A lone tryptophan, the only aromatic residue in the site, sits at the end of a short helix on the bacterial molybdopterin biosynthesis protein Mog. After it come an acidic loop, another helix and a strand. Our binder for this surface is a 64-residue miniprotein with two helices. All structures and outcomes here are computational predictions, and no experiment has tested them.

Target sequence: MTGSHPQSTIPACVITVSDRCWRGEAEDLSGPLAARLLADYGIDASLLLVPDELEAIQEAIVSASKEGARLVFTTGGTGLAPRDVTPEATEALLSTRIHGLEDAMRRAGEGHAPAAALSRGLVGVTSRAPGGVLVVNAPGSSGGVKDAVGVIGPLVAHILDQLAGGDHPR

Starting binder: NVLTYFKIYPAELKNALRFYAYKVEKSKSEEEAIENVEEFIRRAKEILEGFKEDAKKEIKKEMQ

This is the structural model for those sequences.
């Protein structure tokens, strides 16, 4: 069976941002979880791991985009710890933020973890042209990942359709 | 989506290996080191069994 397979998937990259995982001092459980959950929405994610460093995070997002990712989903680095810089790394790459989704992700987390209100994660696109990439910053916890995928997963295809010049309402 | 699963399991195994190697290296006694090795073995078996089960399901689907 060469050549012909069902291919209705959206290419993506899940990037775990964690100093401890990068140093091997913790097992990355959130990245694989995110990729599994995204698969339920027809999203096919590769996995990357980077330290909590602004340039490393930006390089990973840019590299994933160049390799064809339409969604870049980060987990970790969204809190108030001194080395939490994922939002700052991400903001420089976004042309347009989707504030409603940022708020929706926080609200989903607040239902079971009051500290979810402290998340500084962003949601936006690198460009509103057809090649634009959706970037989503999720918290590093498994609960935070579940909340973020639950909010954005149903909408990824619609967002990408709009970037492609569709006039379809959401 | 079979492609995502075949990416996930190797990444999980690599992550587990790195973590448990670190835990063994930082063990404070032979007893603690053995416990960490046993934890790795259980975790690796869990990952590999999950992979085998998903692969069997995908083979069965392709035969339909």
């Amino acid at each position: 069976m060469t050549g012909s397979h069902p291919q209705s998937t959206i290419p993506a990259c899940v990037i775990t941002v964690s100093d401890r995982c990068w140093r091997g001092e913790a097992e990355d459980l959130s990245g694989p979880l995110a990729a599994r959950l995204l698969a339920d929405y027809g999203i096919d994610a590769s996995l990357l791991l980077v330290p909590d460093e602004l340039e490393a995070i930006q390089e990973a997002i840019v590299s994933a985009s160049k390799e064809g990712a339409r969604l870049v989903f980060t987990t970790g680095g969204t809190g108030l710890a001194p080395r939490d810089v994922t939002p700052e790394a991400t903001e420089a790459l976004l042309s347009t933020r989707i504030h409603g989704l940022e708020d929706a992700m926080r609200r989903a987390g607040e239902g079971h973890a009051p500290a979810a209100a402290l998340s500084r994660g962003l949601v936006g696109v690198t460009s509103r042209a057809p090649g634009g990439v959706l970037v989503v910053n999720a918290p590093g916890s498994s609960g935070g990942v579940k909340d973020a995928v639950g909010v954005i997963g149903p909408l990824v295809a619609h967002i990408l359709d709009q970037l492609a010049g569709g006039d379809h309402p959401r | 989506n079979v492609l995502t699963y075949f990416k996930i399991y190797p990444a999980e195994l690599k992550n587990a290996l790195r973590f448990y190697a670190y835990k063994v290296e930082k063990s404070k006694s032979e007893e603690e080191a053995i416990e960490n090795v046993e934890e790795f073995i259980r975790r690796a078996k869990e990952i590999l069994e999950g992979f085998k089960e998903d692969a069997k399901k995908e083979i069965k689907k392709e035969m339909q």

At the outset, the binder's first helix runs from target Asp44, past Arg36 and Pro32, to Trp22 and the loop beyond it. From the second helix, binder Arg43 reaches target Glu27 in that loop. Every change below is made to the binder, and each trial is compared with the current lead, initially the starting design.

## Trial 1

Changing valine 2 to isoleucine and arginine 18 to lysine gives a design that ranks higher and becomes the current lead. Binder Arg18 hydrogen-bonds to the backbone of target Cys21 and Trp22. The shorter lysine keeps the Trp22 bond and settles against target Gly24, perhaps a closer fit. Position 2 has no lasting contact either way, but binder Thr4 now also rests on target Asp44, and binder Tyr9 on target Arg36.

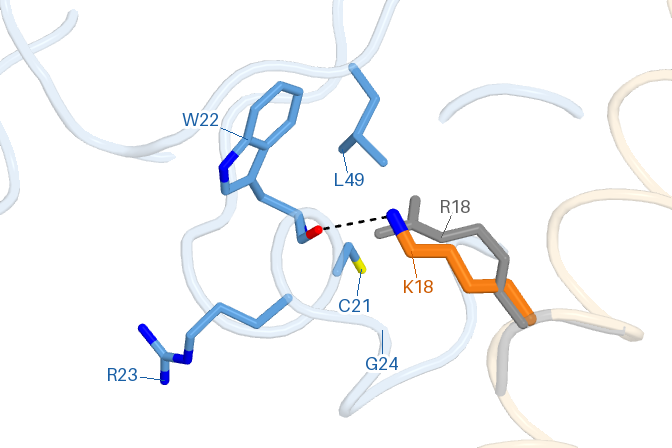
Arginine 18 to lysine near target Cys21, Trp22 and Gly24, with the old side chain gray, the new one orange and target residues blue. In every panel, a dashed line is a polar contact in that particular model; some don't hold up in repeat predictions, and the text doesn't count them.

## Trial 2

With glutamate 12 to alanine and arginine 43 to tyrosine, the design is far inferior by the score. Binder Glu12 normally lies against target Pro32 and pairs with Arg36, while binder Arg43 pairs with target Glu27. Neither replacement is charged, and losing these salt bridges may be why the model finds no reliable placement.

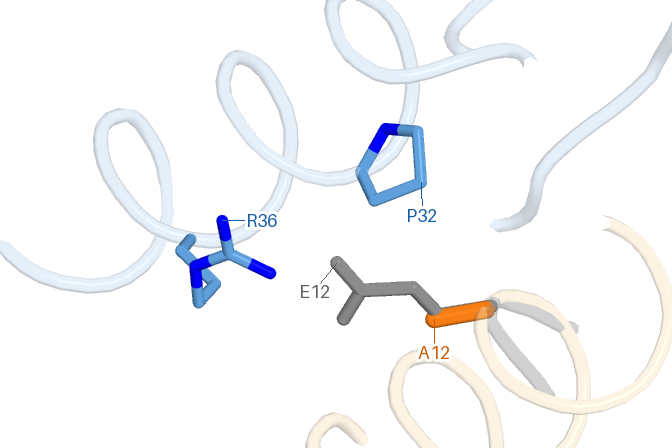
Glutamate 12 to alanine, overlaid on the earlier pose, with target Pro32 and Arg36.

## Trial 3

Glutamate 12 to serine, together with phenylalanine 19 to leucine, is predicted to bind much worse. Binder Phe19 spreads its flat ring over target Glu25, Ala26 and Glu27. Leucine offers less surface, and serine cannot form a salt bridge with target Arg36. Either loss could account for the uncertain docking.

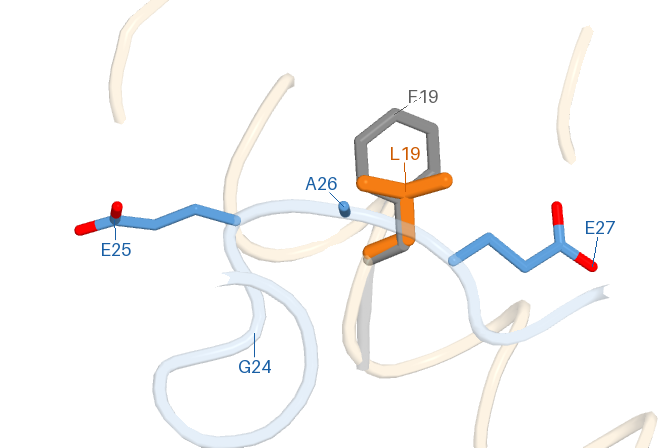
Phenylalanine 19 to leucine, overlaid on the earlier pose, along target Gly24 to Glu27.

## Trial 4

The calculation strongly disfavors threonine 4 to valine, glutamate 12 to aspartate and arginine 43 to glutamine. No dependable pose emerges. Valine lacks the hydroxyl that binder Thr4 offers target Asp44, and glutamine has no charge for target Glu27. Aspartate stays negative but may fall short of target Arg36.

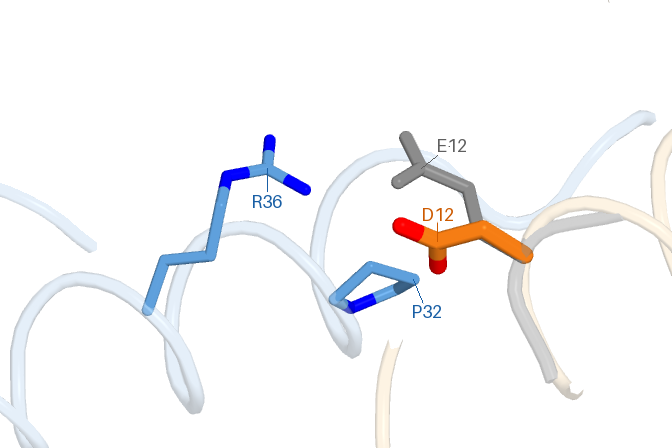
Glutamate 12 to aspartate, overlaid on the earlier pose, beside target Pro32 and Arg36.

## Trial 5

Taking lysine 18 to histidine, phenylalanine 19 to glutamate and tyrosine 22 to aspartate ranks far lower. In the current lead these residues cover the target from Trp22 to Glu27. The variant cannot be placed with confidence, plausibly because acids replace rings beside a loop that is already negative.

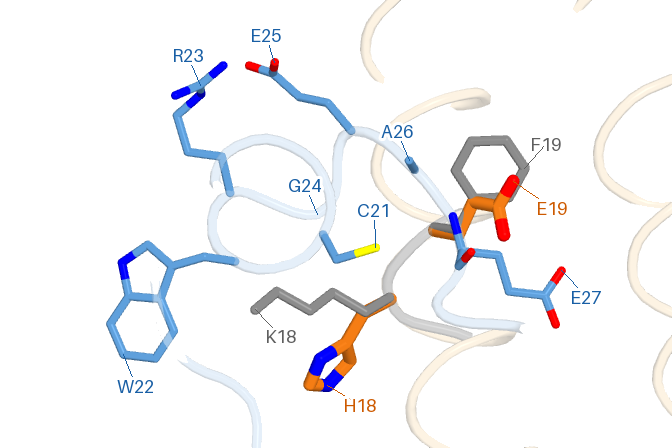
Phenylalanine 19 to glutamate and lysine 18 to histidine, overlaid on the earlier pose, along target Cys21 to Glu27.

## Trial 6

Phenylalanine 19 to methionine with arginine 43 to phenylalanine is predicted to be very damaging. Both original side chains meet target Glu27, one by packing and one by charge. Flexible methionine may substitute poorly for a rigid ring, and phenylalanine cannot pair with an acid. The binder's position is left unresolved.

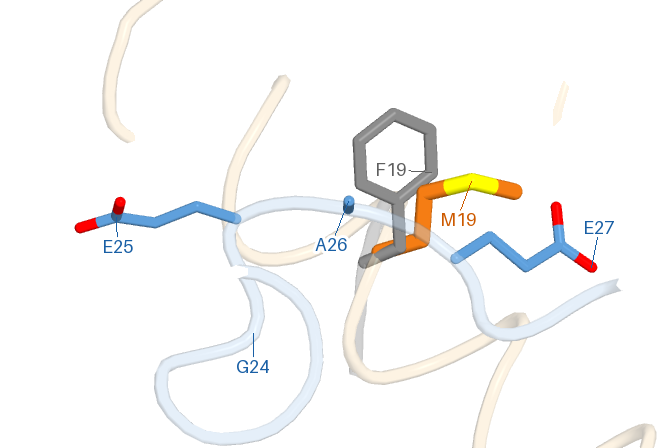
Phenylalanine 19 to methionine, overlaid on the earlier pose, near target Glu25, Ala26 and Glu27.

## Trial 7

The calculation favors tyrosine 22 to arginine with isoleucine 34 to lysine, and both are carried forward. Binder Tyr22 lies on target Gly24 and Glu25. Arginine keeps the Gly24 contact and hydrogen-bonds to the backbone of target Arg23, and its charge probably suits the acidic loop. Binder Arg43 also gains packing against target Glu27. Position 34 makes no steady contact, though it may contribute indirectly.

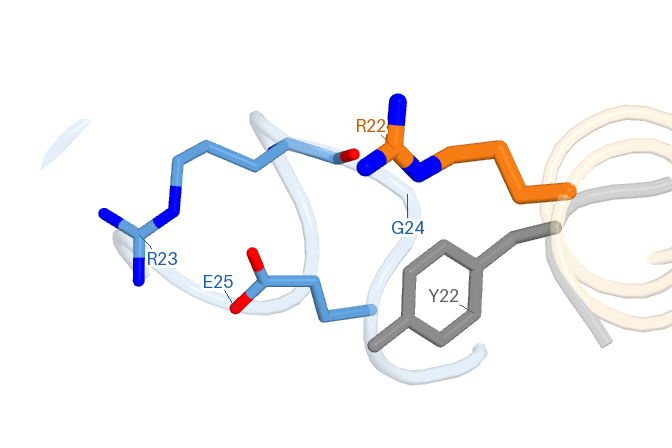
Tyrosine 22 to arginine beside target Arg23, Gly24 and Glu25.

## Trial 8

A variant with arginine 22 to leucine, arginine 43 to leucine and isoleucine 47 to methionine is much inferior by the score. Binder Ile47 only grazes target Glu27, so the arginines are the likelier reason no clear pose appears. Leucine can supply neither the hydrogen bond to target Arg23 nor the salt bridge to Glu27.

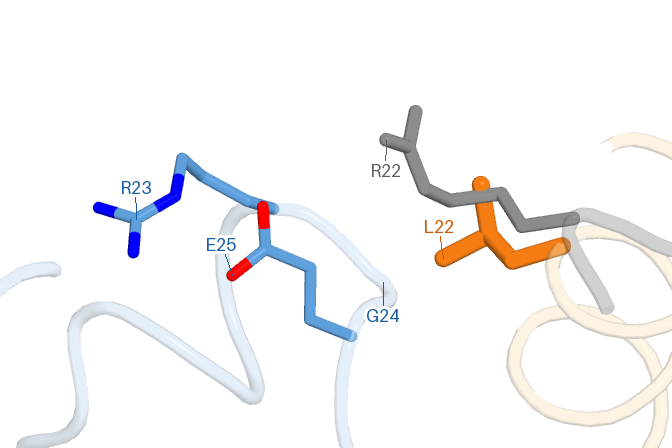
Arginine 22 to leucine, overlaid on the earlier pose, with target Arg23, Gly24 and Glu25.

## Trial 9

Lysine 18 to glutamate, arginine 22 to leucine and aspartate 54 to tryptophan together rank far lower. The model gives no trustworthy arrangement. Backbone carbonyls at a helix end, as at target Trp22 and Arg23, welcome positive hydrogen-bond donors, and neither glutamate nor leucine qualifies. Tryptophan also adds bulk where binder Asp54 just brushes target Arg36.

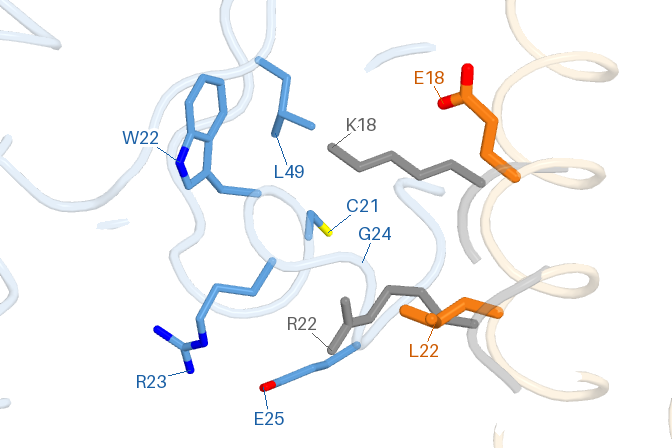
Arginine 22 to leucine and lysine 18 to glutamate near target Cys21 to Glu25.

## Trial 10

Changing tyrosine 5 to glutamine and lysine 7 to proline is strongly disfavored by the calculation. Binder Tyr5 rests on target Ala39, whereas glutamine finds no steady partner. Binder Lys7 pairs with target Asp44 and lies against Ser46, but proline only skims Asp44 and Ala45. Binder Thr4 and Tyr9 lose their contacts too, suggesting that proline, which lacks a backbone NH, unsettles the start of the helix.

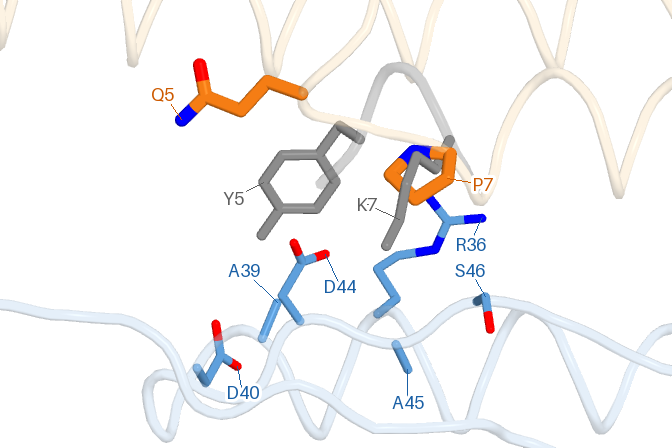
Lysine 7 to proline and tyrosine 5 to glutamine, with target Ala39, Asp44, Ala45 and Ser46.

## Trial 11

With tyrosine 9 to leucine and aspartate 54 to asparagine, the design is predicted to bind far worse. Both original residues meet target Arg36, the tyrosine firmly and the aspartate lightly. Arginine likes aromatic rings and nearby negative charge, so removing both may explain why the docking becomes doubtful.

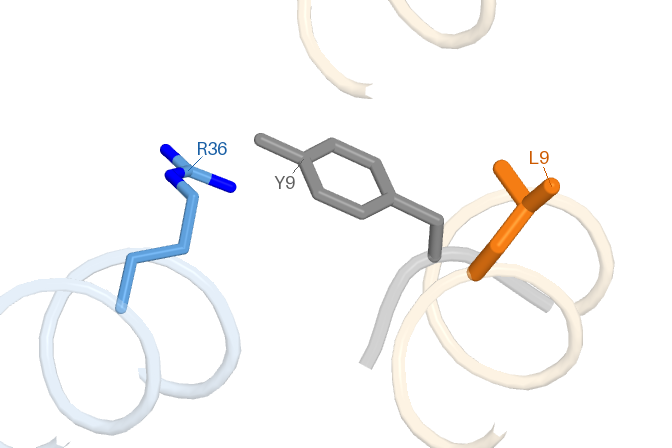
Tyrosine 9 to leucine, overlaid on the earlier pose, next to target Arg36.

## Trial 12

Lysine 7 to leucine plus glutamate 62 to glutamine ranks much lower. No convincing pose remains. Binder Glu62 has no regular target partner, so suspicion falls on position 7, where leucine suits a helix but cannot keep the salt bridge to target Asp44.

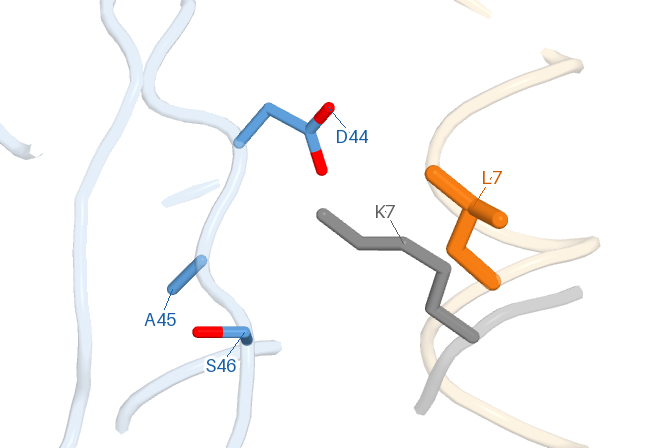
Lysine 7 to leucine near target Asp44, Ala45 and Ser46.

## Trial 13

The combination of lysine 7 to arginine, arginine 22 to tyrosine and methionine 63 to leucine is predicted to be highly damaging. Tyrosine gives up the hydrogen bond to target Arg23, yet earlier leads dock with it. Position 7 stays positive, and binder Met63 has no steady contact. The contacts do not explain why the pose becomes so uncertain.

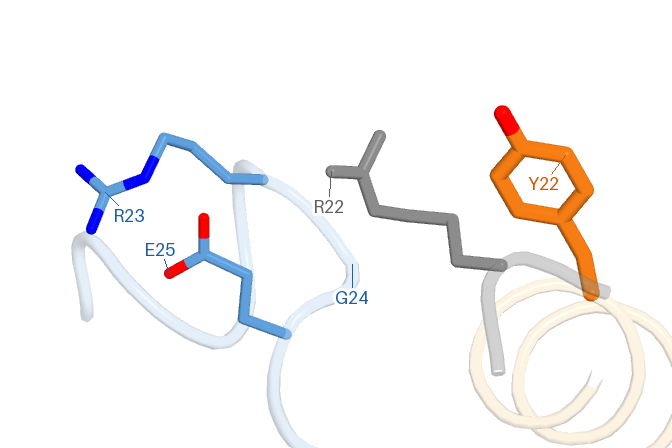
Arginine 22 to tyrosine, overlaid on the earlier pose, beside target Arg23, Gly24 and Glu25.

## Trial 14

Tyrosine 20 to arginine with arginine 22 to phenylalanine is far inferior by the score. Binder Tyr20 lightly touches target Glu27, so a positive charge there looks attractive, but the model cannot settle on a placement. Phenylalanine's inability to hydrogen-bond to target Arg23 may contribute, as may losing the ring at position 20.

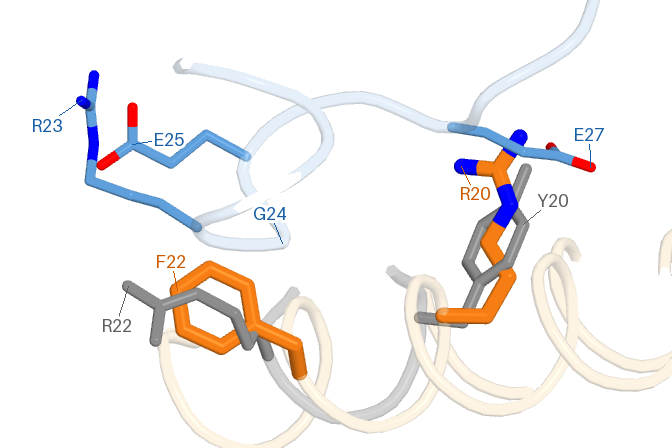
Arginine 22 to phenylalanine and tyrosine 20 to arginine, overlaid on the earlier pose, with target Arg23 to Glu25 and Glu27.

## Trial 15

The calculation heavily disfavors asparagine 1 to aspartate with arginine 43 to phenylalanine. Binder Asn1 rests on target Thr9, and aspartate has a similar shape, though it adds charge. The missing salt bridge from binder position 43 to target Glu27 seems the likelier reason that no firm pose is found.

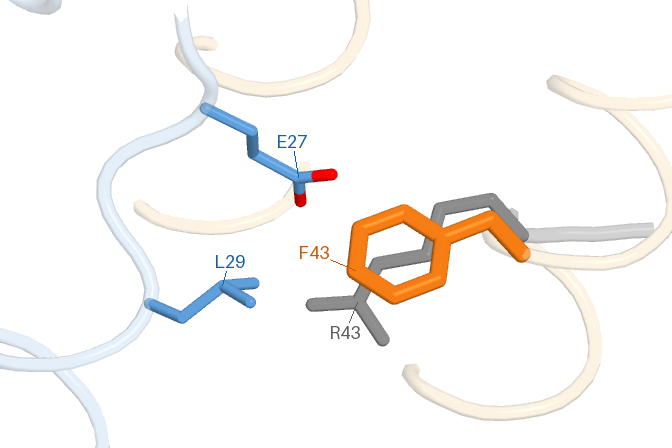
Arginine 43 to phenylalanine, overlaid on the earlier pose, near target Glu27 and Leu29.

## Trial 16

Changing lysine 7 to arginine and alanine 55 to valine ranks lower. Binder Arg7 keeps the salt bridge to target Asp44 and trades packing on Ser46 for a hydrogen bond to the Ala45 backbone. Position 55 stays clear of the target. Farther along, binder Lys18 loses its bond to target Trp22, so a local gain may be offset elsewhere.

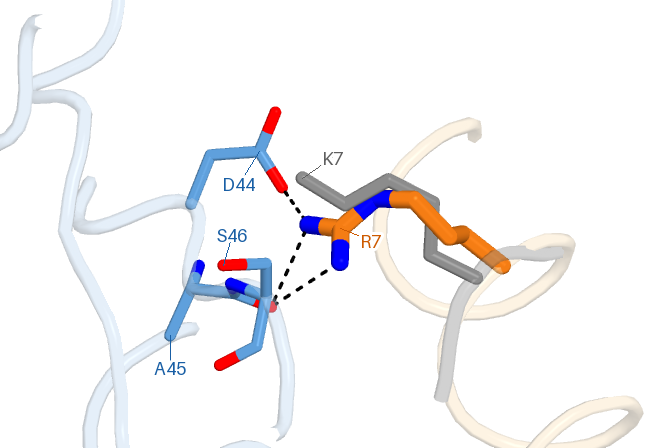
Lysine 7 to arginine with target Asp44, Ala45 and Ser46.

## Trial 17

Asparagine 15 to serine, isoleucine 41 to lysine and lysine 45 to glutamate are together predicted to be advantageous, and this design becomes the current lead. Binder Asn15 only brushes target Glu27, Asp28 and Pro32, while serine hydrogen-bonds to the Asp28 backbone. Binder Ala16 now meets target Glu27, perhaps because the smaller serine allows a closer approach. Binder Arg22 loses its bond to target Arg23, so that bond seems dispensable. Positions 41 and 45 have no lasting target contact, and their share is unknown.

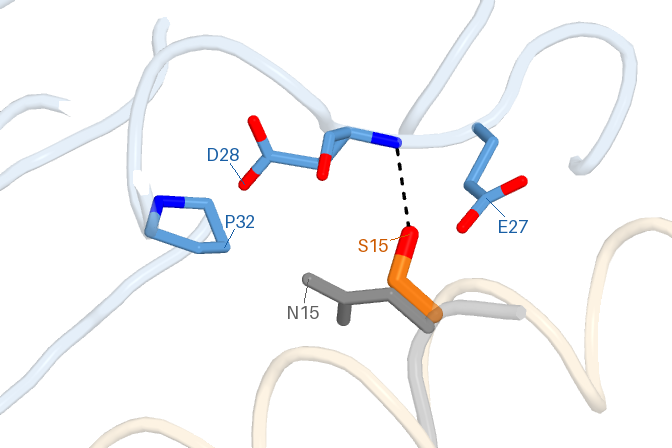
Asparagine 15 to serine among target Glu27, Asp28 and Pro32.

## Trial 18

Lysine 18 to methionine with arginine 43 to serine is predicted to bind much worse. Methionine resembles lysine in length but has no donor for the target Trp22 backbone, and serine is too short and uncharged to hold target Glu27 as arginine does. Either could explain the lack of a credible pose.

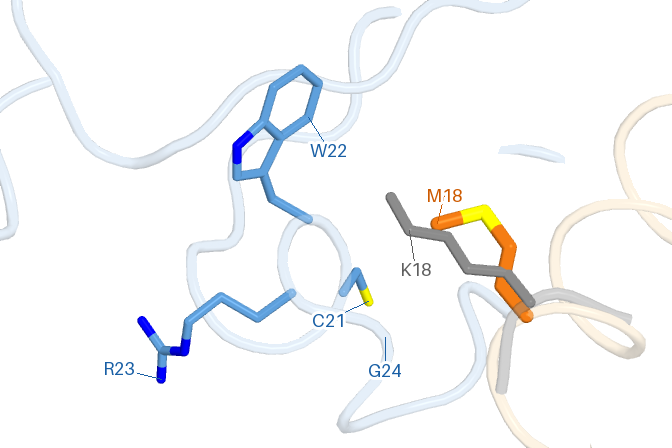
Lysine 18 to methionine, overlaid on the earlier pose, along target Cys21 to Gly24.

## Trial 19

With tyrosine 20 to phenylalanine and alanine 55 to isoleucine, the design is superior by the score, and both changes are kept. Either ring at position 20 just grazes target Glu27, and position 55 makes no steady contact. The interface contacts do not explain the gain, which might come from better packing within the binder.

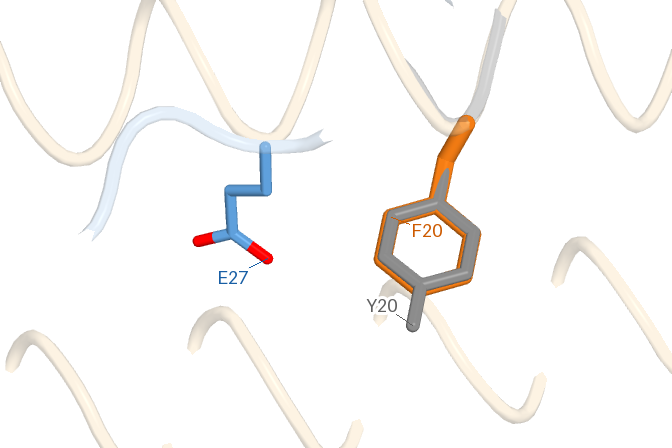
Tyrosine 20 to phenylalanine beside target Glu27.

## The resulting design

The best design overall comes from trial 19 and also carries the changes from trials 1, 7 and 17. It ranks far higher than the start, and its interface is predicted with confidence.

Final binder: NILTYFKIYPAELKSALKFFARKVEKSKSEEEAKENVEEFKRRAEEILEGFKEDIKKEIKKEMQ

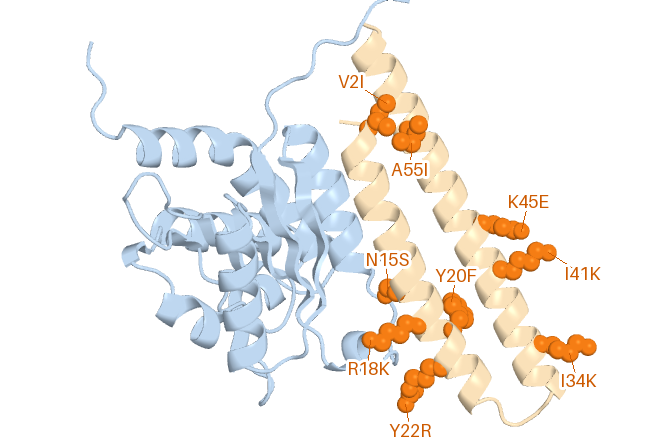
The whole final complex, with the target pale blue, the binder pale orange and side chains that differ from the start as orange spheres.

## What this target wants

Every trial combines changes, so preferences at single positions are inferences. Around the target's acidic loop, the predictions favor positive side chains on the binder: Lys18 for the Trp22 backbone, Arg22, which ends up paired with Glu25, and Arg43 for Glu27. They also favor the ring of binder Phe19 across that loop, and a small hydrogen-bonding Ser15 against the backbone of target Asp28.

Along the target's helix, the favored pattern is binder Glu12 pairing with Arg36, while binder Ile8 covers target Pro32, Ala35 and Arg36, and binder Tyr9 also leans on Arg36. At target Asp44, it is a hydroxyl from binder Thr4 and a positive charge from binder Lys7. The final model adds a salt bridge between binder Lys57 and target Asp40.

The predictions argue against acids facing the acidic loop, proline at binder position 7, and replacing charged contacts with hydrophobic or shorter side chains. Every variant that replaces binder Glu12, Phe19 or Arg43 ranks far lower, so the calculations favor leaving those in place.